# Shaping a minibinder against a Dabb family protein

The starting design is a 94-residue helical minibinder that sits against a Dabb family protein from a Bacteroidales bacterium. All structures and binding effects described here come from computation, with nothing measured.

Target sequence: MVRYCVMWKFKPSDGKTSKELAEDVKEKYESLLGLVPGLKSIEVGVNRNEGKTSYDAVMLADFDNWEALAAYKADTLRGNVIQYVKTIAEVRAKVEYER

Starting design: GGGSEASKALAKKLKRKLKRALKKLKKKVKTESTKALVKVAQRKLDKVKLNAANMLSAVNGLLDAFEDEGDDAAEFVAVLKSVAAELKKFLANQ

Predicted starting complex, target first:
């Protein structure tokens, strides 16, 4: 099993706060479940705390293996979500590991 | 038409350039994550319909897929960006 983790900070835009944008991103990523082959689970947590070291949200996604993760990274539906996220994300970090 | 033939010829040329760059990446990748991504990229390039628009769509998808990859993929990503720019310029002049 491979876990893929991504965290963001969002810049306020289009009349929405960073946390409102985080909720939009949560809906978009979680809607991929059942649509993208090989995506076993996905959750986006919106951070309820604040501070200089706090990010706004984290995505946690599970895949059977590295090939399933690679197919997800190249998936068109996922691609549409990251194109949207790029317009609002200020900072992005990621971790990938076997579990 | 002539535009369609020019589009196909450009797509063939750029596909070869990308496959050569991807072969170089395959030889130096160290991680299972990147090795798997190289395999996916090879399959996508093999299946792309040979015209400028479909090639650009495939290249943009690979740019997204490889954006998170480390220094090992930097040369391949640079080729993807160069190819995308060439395809965009061609399509803008149609």
């Amino acid at each position: 099993m491979v876990r893929y983790c991504v965290m963001w900070k969002f810049k306020p835009s289009d009349g929405k706060t960073s946390k409102e944008l985080a909720e939009d991103v949560k809906e978009k990523y979680e809607s991929l479940l059942g649509l993208v082959p090989g995506l076993k689970s996905i959750e986006v947590g919106v951070n309820r705390n604040e501070g200089k070291t706090s990010y706004d949200a984290v995505m946690l996604a599970d895949f059977d293996n590295w090939e399933a993760l690679a197919a997800y990274k190249a998936d068109t539906l996922r691609g549409n979500v990251i194109q949207y996220v790029k317009t609002i994300a200020e900072v992005r970090a990621k971790v990938e590991y076997e579990r | 038409g002539g535009g369609s033939e020019a589009s196909k010829a450009l797509a063939k040329k750029l596909k070869r350039k990308l496959k050569r760059a991807l072969k170089k990446l395959k030889k130096k990748v160290k991680t299972e994550s990147t090795k798997a991504l190289v395999k996916v990229a090879q399959r996508k390039l093999d299946k792309v319909k040979l015209n400028a628009a479909n090639m650009l769509s495939a290249v943009n998808g690979l740019l997204d897929a490889f954006e998170d990859e480390g220094d090992d993929a930097a040369e391949f990503v640079a080729v993807l960006k160069s190819v995308a720019a060439e395809l965009k310029k061609f399509l803008a002049n149609q």

The binder's second helix lies along the target's Trp66, Ala70, Lys73 and Ala74. Its third helix touches the same stretch and reaches Gln83 and Lys86, and the acidic loop that follows meets target residues including Arg92 and Lys94 on a strand. Each round changes the parent sequence, meaning the best design so far.

## The second helix and target Trp66

What happens with Glu32→Pro, Ala73→Val and Val83→Ala? Computed binding stays about level, and the parent stands. Proline rests against target Trp66 as the glutamate did, while the other changes sit in the binder's fourth helix and make no lasting target contact.

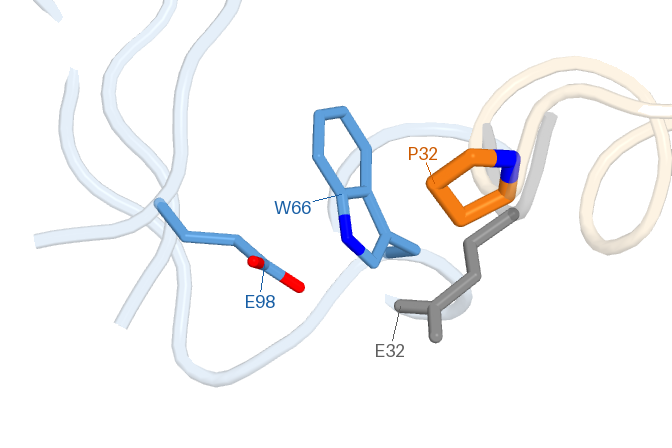
Glu32→Pro near target Trp66 and Glu98, with the old side chain gray, the new one orange and target residues blue. In every panel, a dashed line is a polar contact in that particular model; a bond that most other predictions lack is treated as absent in the text.

How do Ala36→Ser, Leu37→Asp and Lys39→Glu fare in the second helix? The variant scores far below the parent, with no reliable placement on the target. Ala36 lay against target Trp66, and Leu37 against Ala70 and Lys73. Polar replacements may be costly there, since burying them means shedding water.

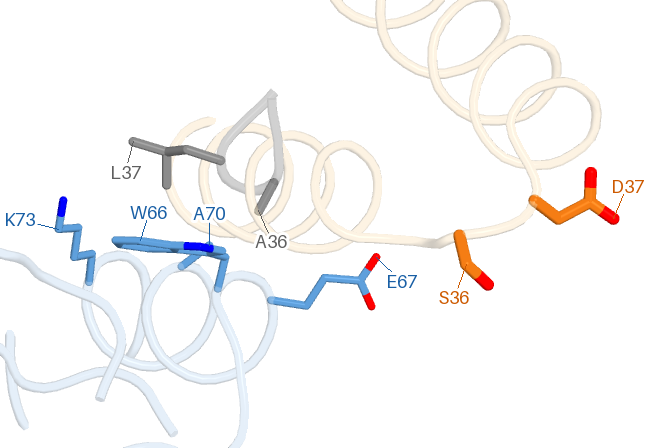
Ala36→Ser and Leu37→Asp, laid onto the earlier pose, near target Trp66, Ala70 and Lys73.

What about Ser33→Tyr, Ala36→Trp and Asp64→Met? The predicted loss is large, and again the pose is uncertain. Aromatic rings at binder positions 33 and 36 may crowd target Trp66. Methionine, in the third helix, also cannot reproduce Asp64's polar bonds to target Gln83 and Lys86.

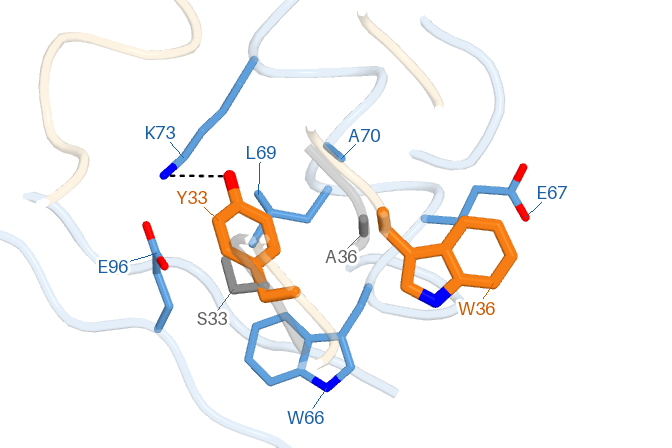
Ser33→Tyr and Ala36→Trp near target Trp66, Ala70 and Glu96.

## The third helix, the loop and their neighbors

Where do Glu32→Pro, Asp64→Asn and Val83→Ala lead? Computed binding goes up, and this becomes the parent sequence. Asn64 keeps the hydrogen bond to target Gln83 but gives up the salt bridge to Lys86. The other changes appeared in the neutral first round, which points toward asparagine without isolating it. A neutral amide may be easier to bury, though the contacts show no clear reason for the gain.

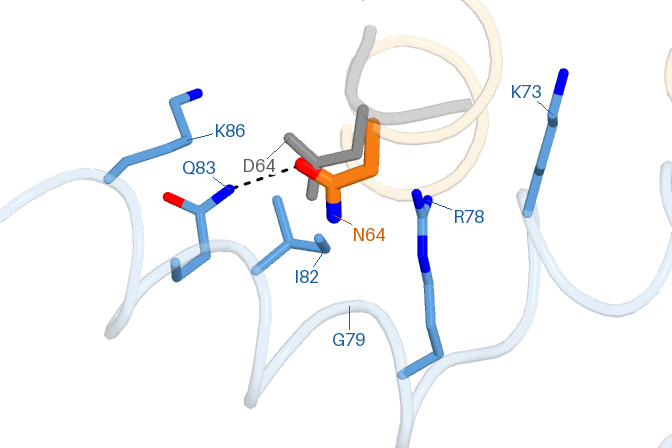
Asp64→Asn near target Ile82, Gln83 and Lys86.

How does the new parent take Ser33→Tyr, Ala36→Gly and Glu69→Gly? The modelled interface deteriorates sharply. Tyrosine spreads across target Trp66, Leu69, Ala70 and Lys73, but Gly36 loses the packing against Trp66. Gly69, in the loop, removes a negative charge near target Glu96. The glycines may add enough flexibility to outweigh these apparent benefits.

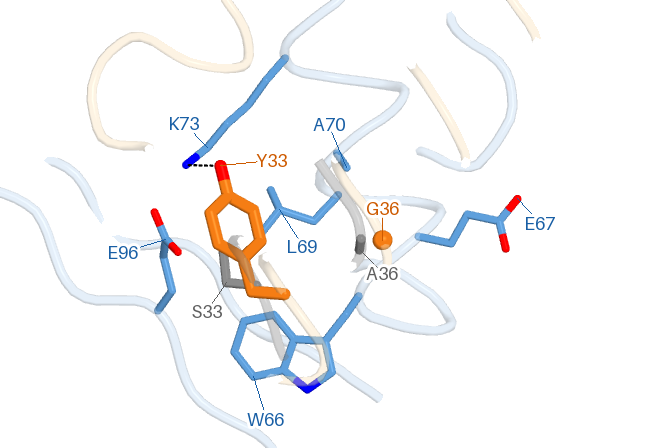
Ser33→Tyr and Ala36→Gly near target Trp66, Leu69, Ala70 and Lys73.

What follows from Lys39→Arg, Asn64→Ser and Asp68→Pro? This is expected to be a weaker binder. Arginine preserves lysine's salt bridge to target Glu67, and serine still bonds to Gln83. The likelier cost is in the loop, where proline forfeits Asp68's salt bridge to target Arg92 and its hydrogen bond to Tyr4.

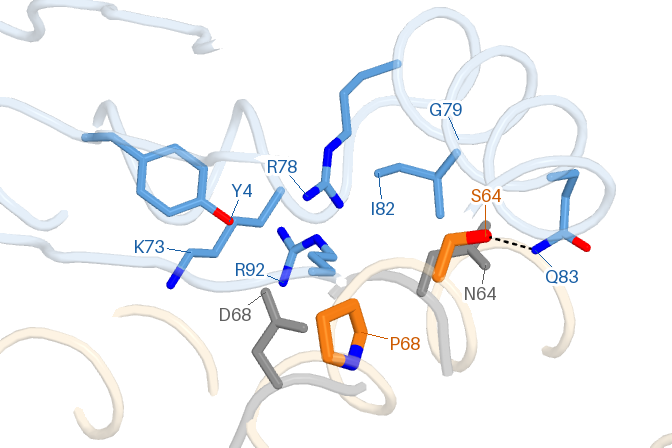
Asn64→Ser and Asp68→Pro near target Tyr4, Gln83 and Arg92.

And Ala65→Met, Asp68→Gln and Glu69→Thr? Computed binding falls a long way. Methionine in the third helix adds target Ala70 to alanine's partners, Lys73 and Ala74. However, Gln68 trades the Arg92 salt bridge for a hydrogen bond, and Thr69 holds no contact. Removing these acids probably suits the target's basic strand poorly.

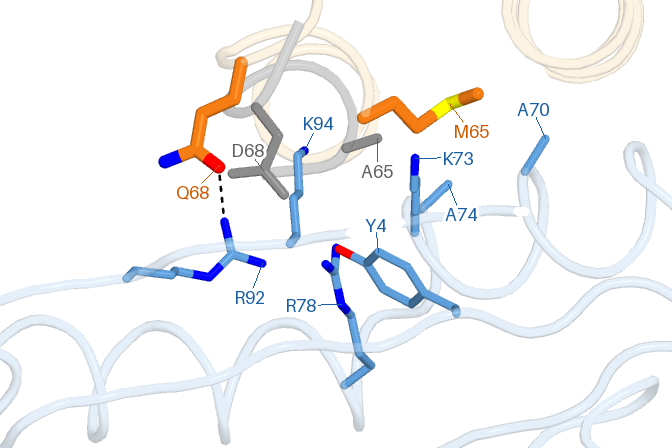
Ala65→Met and Asp68→Gln near target Lys73, Ala74 and Arg92.

## Around target Glu67 and Ala74

What do Ala36→Glu, Arg43→Val and Glu69→Met do? They bring a large predicted loss. Glu36 still meets target Trp66, but puts a negative charge beside target Glu67. Valine removes a positive charge that grazed the same residue, and Met69 only brushes target Lys73 and Lys94. Charge repulsion is a plausible contributor.

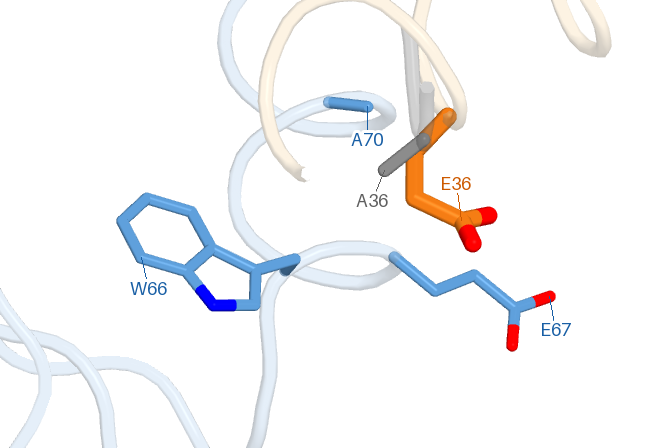
Ala36→Glu near target Trp66, Glu67 and Ala70.

How does the design respond to Pro32→Leu, Ala36→Pro and Ala65→Phe? It scores far below the parent and has no dependable pose. Proline at position 36 could disrupt the second helix's backbone hydrogen bonds, and phenylalanine may not fit where Ala65 met target Lys73 and Ala74.

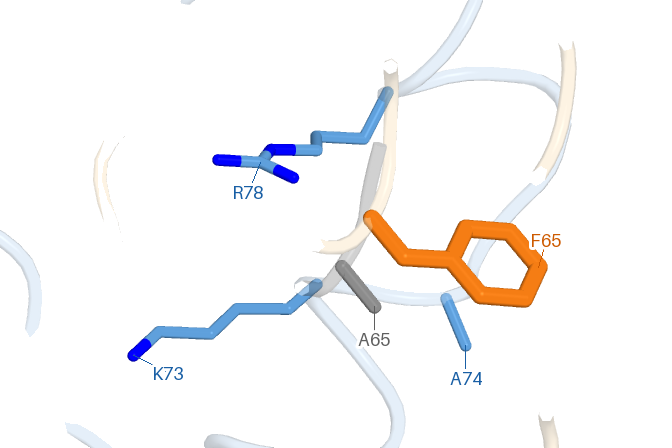
Ala65→Phe near target Lys73, Ala74 and Arg78.

What comes of Arg43→Lys, Asn64→His and Glu69→Asp? Computed binding goes down. Lys43 forms a salt bridge with target Glu67, and Asp69 pairs with Lys73 and Lys94 while staying near Glu96. Histidine settles against target Gly79 and Ile82 without asparagine's bond to Gln83. The new charge pairs look favorable, so the contacts leave this loss largely unexplained.

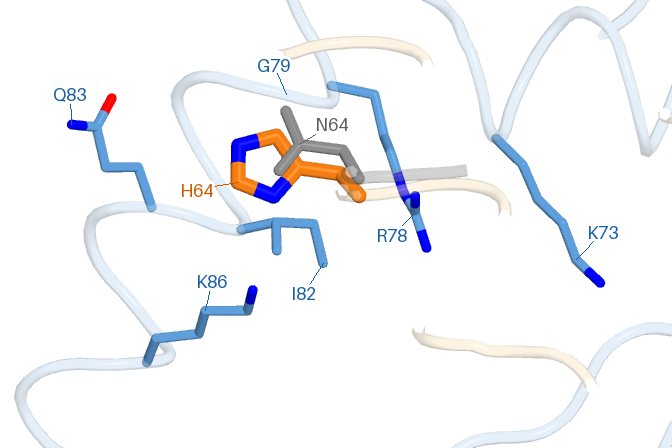
Asn64→His near target Gly79, Ile82 and Gln83.

## Along the second helix and across the interface

What is the effect of Ser33→Gln, Gln42→Gly and Asp71→Pro? The prediction hardly moves, so the parent stays. Glutamine lies against target Trp66 and Glu96, replacing serine's hydrogen bond to Glu96 with packing. Binder positions 42 and 71, in the second and fourth helices, make no sustained contact.

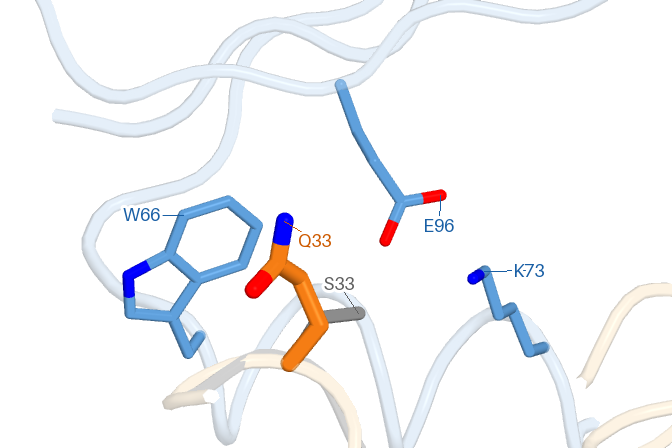
Ser33→Gln near target Trp66, Lys73 and Glu96.

How about Pro32→Glu, Thr34→Ser and Lys47→Arg, all in the second helix? Computed binding is essentially unchanged, and they are not kept. Either residue at position 32 leans on target Trp66, suggesting a tolerant site, and the other positions stay clear of the target.

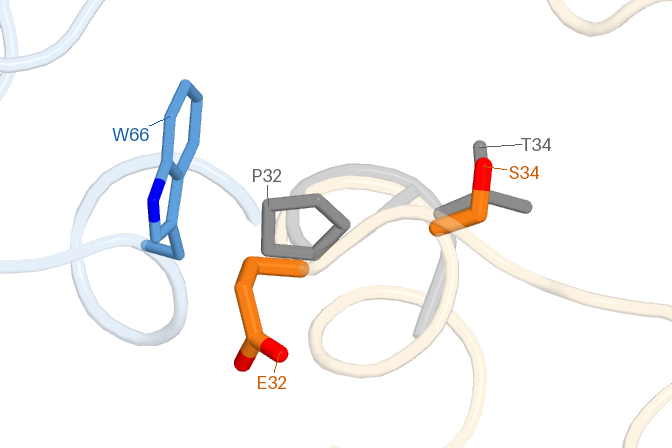
Pro32→Glu and Thr34→Ser, shown with target Trp66.

Where do Ser33→Val, Val40→Phe and Asn64→Leu leave the design? The modelled interface deteriorates. Val33 keeps target Trp66 but cannot hydrogen bond to Glu96. Position 40 shifts from target Ala70 and Ala71 to Ala71 and Ala74, while Leu64 exchanges the Gln83 bond for contact with Ala74 and Gly79. The added bulk may sit awkwardly on this shallow surface.

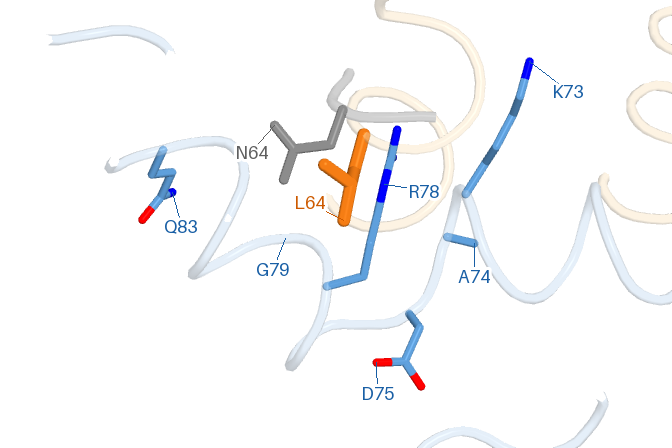
Asn64→Leu near target Ala74, Gly79 and Gln83.

What happens with Ser33→Val, Lys39→Glu and Glu67→Ala? The result is expected to be a much weaker binder. Valine touches target Trp66, Leu69 and Glu96, but binder position 39 loses its salt bridge to target Glu67, and the binder's own Glu67 no longer supplies one to Lys86. Those missing charge pairs probably contribute.

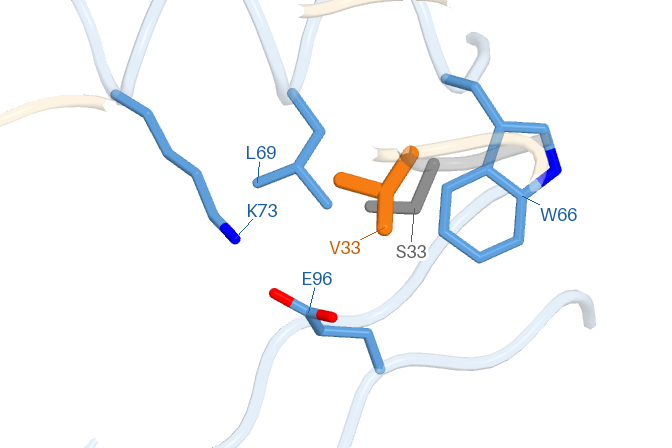
Ser33→Val near target Trp66, Leu69 and Glu96.

What do Lys12→Arg, Ser33→Gln and Lys47→Glu yield? There is a predicted gain, and this becomes the parent sequence. Gln33 again lies against target Trp66 and Glu96, and binder Lys44 regains contact with Ala74. Arg12, in the first helix, and Glu47 have no persistent target contact. Since glutamine also appeared in a neutral round, the source of the gain is unclear.

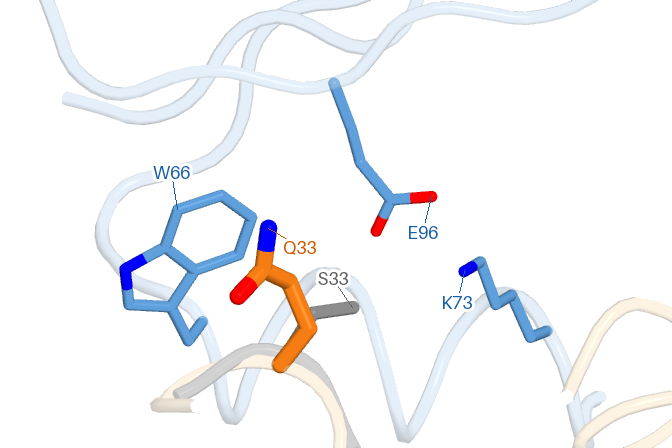
Ser33→Gln alongside target Trp66, Lys73 and Glu96.

How do Gln33→Gly, Ala36→Phe and Asp68→Glu compare? Computed binding drops steeply. Glu68 extends its salt bridges beyond target Arg92 to Lys73, Arg78 and Lys94, though it also approaches Glu96. Gly33 only skims target Trp66, Phe36 presses on Trp66 and Glu67, and binder Ala65 loses its backbone hydrogen bond to Lys73. The extra charge pairs apparently cannot offset the disturbed fit.

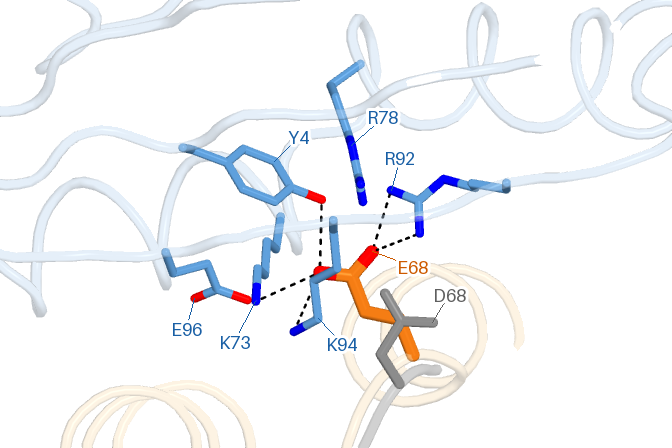
Asp68→Glu near target Lys73, Arg78, Arg92, Lys94 and Glu96.

What results from Gln33→Met, Ala36→Glu and Ala65→Gln? The variant scores far below the parent. Methionine covers more target surface, but Glu36 again brings like charge to target Glu67, and binder Arg43 loses its salt bridge there. Gln65 keeps target Ala74 while losing both packing and the backbone bond with Lys73. Repulsion and crowding may both be involved.

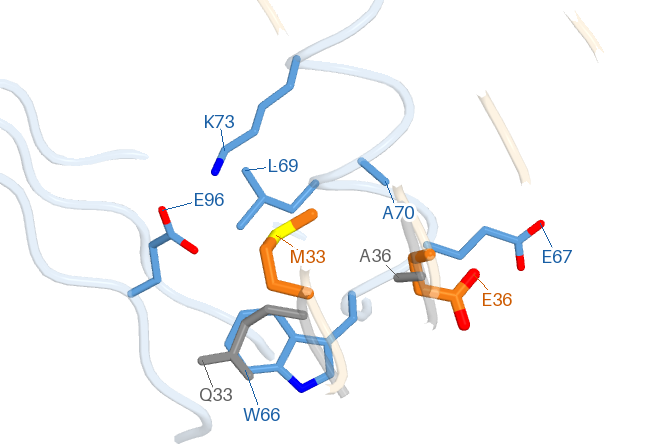
Gln33→Met and Ala36→Glu near target Trp66, Glu67 and Lys73.

## What this target wants

The best design carries Lys12→Arg, Glu32→Pro, Ser33→Gln, Lys47→Glu, Asp64→Asn and Val83→Ala. It scores far above the start in predicted binding, with a confidently modelled interface.

Final design: GGGSEASKALARKLKRKLKRALKKLKKKVKTPQTKALVKVAQRKLDEVKLNAANMLSAVNGLLNAFEDEGDDAAEFVAVLKSAAAELKKFLANQ

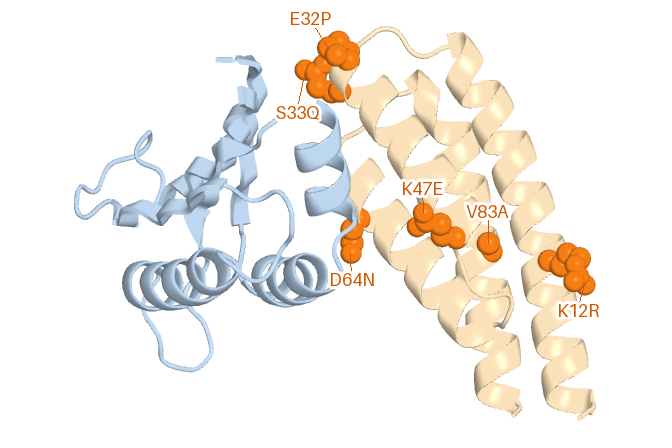
The final complex, with the target pale blue, the binder pale orange and side chains that differ from the start as orange spheres.

The predictions favor a close, compact fit along the target helix from Trp66 to Ala74. Binder Ala36 meets Trp66, Leu37 and Val40 cover Ala70 and Ala71, and Ala65 lies close enough to Lys73 for a backbone hydrogen bond. Every variant replacing Ala36 or Ala65 shows a large predicted loss, although other changes always came along. Nearby, binder position 32 accepts proline or glutamate, and position 33 serine or glutamine.

Around that core, the predictions favor neutral asparagine at binder position 64, near target Ile82 and Gln83, and positive side chains at 39 and 43, facing target Glu67. They also favor keeping the loop acidic, with binder Glu67 paired to Lys86, Asp68 paired to Arg92, and Glu69 left in place.

They argue against bulk at binder positions 36, 40 and 65, glycine or proline at 36, and negative charge beside target Glu67. Extra contacts alone are a poor guide, since several variants gain them while computed binding goes down.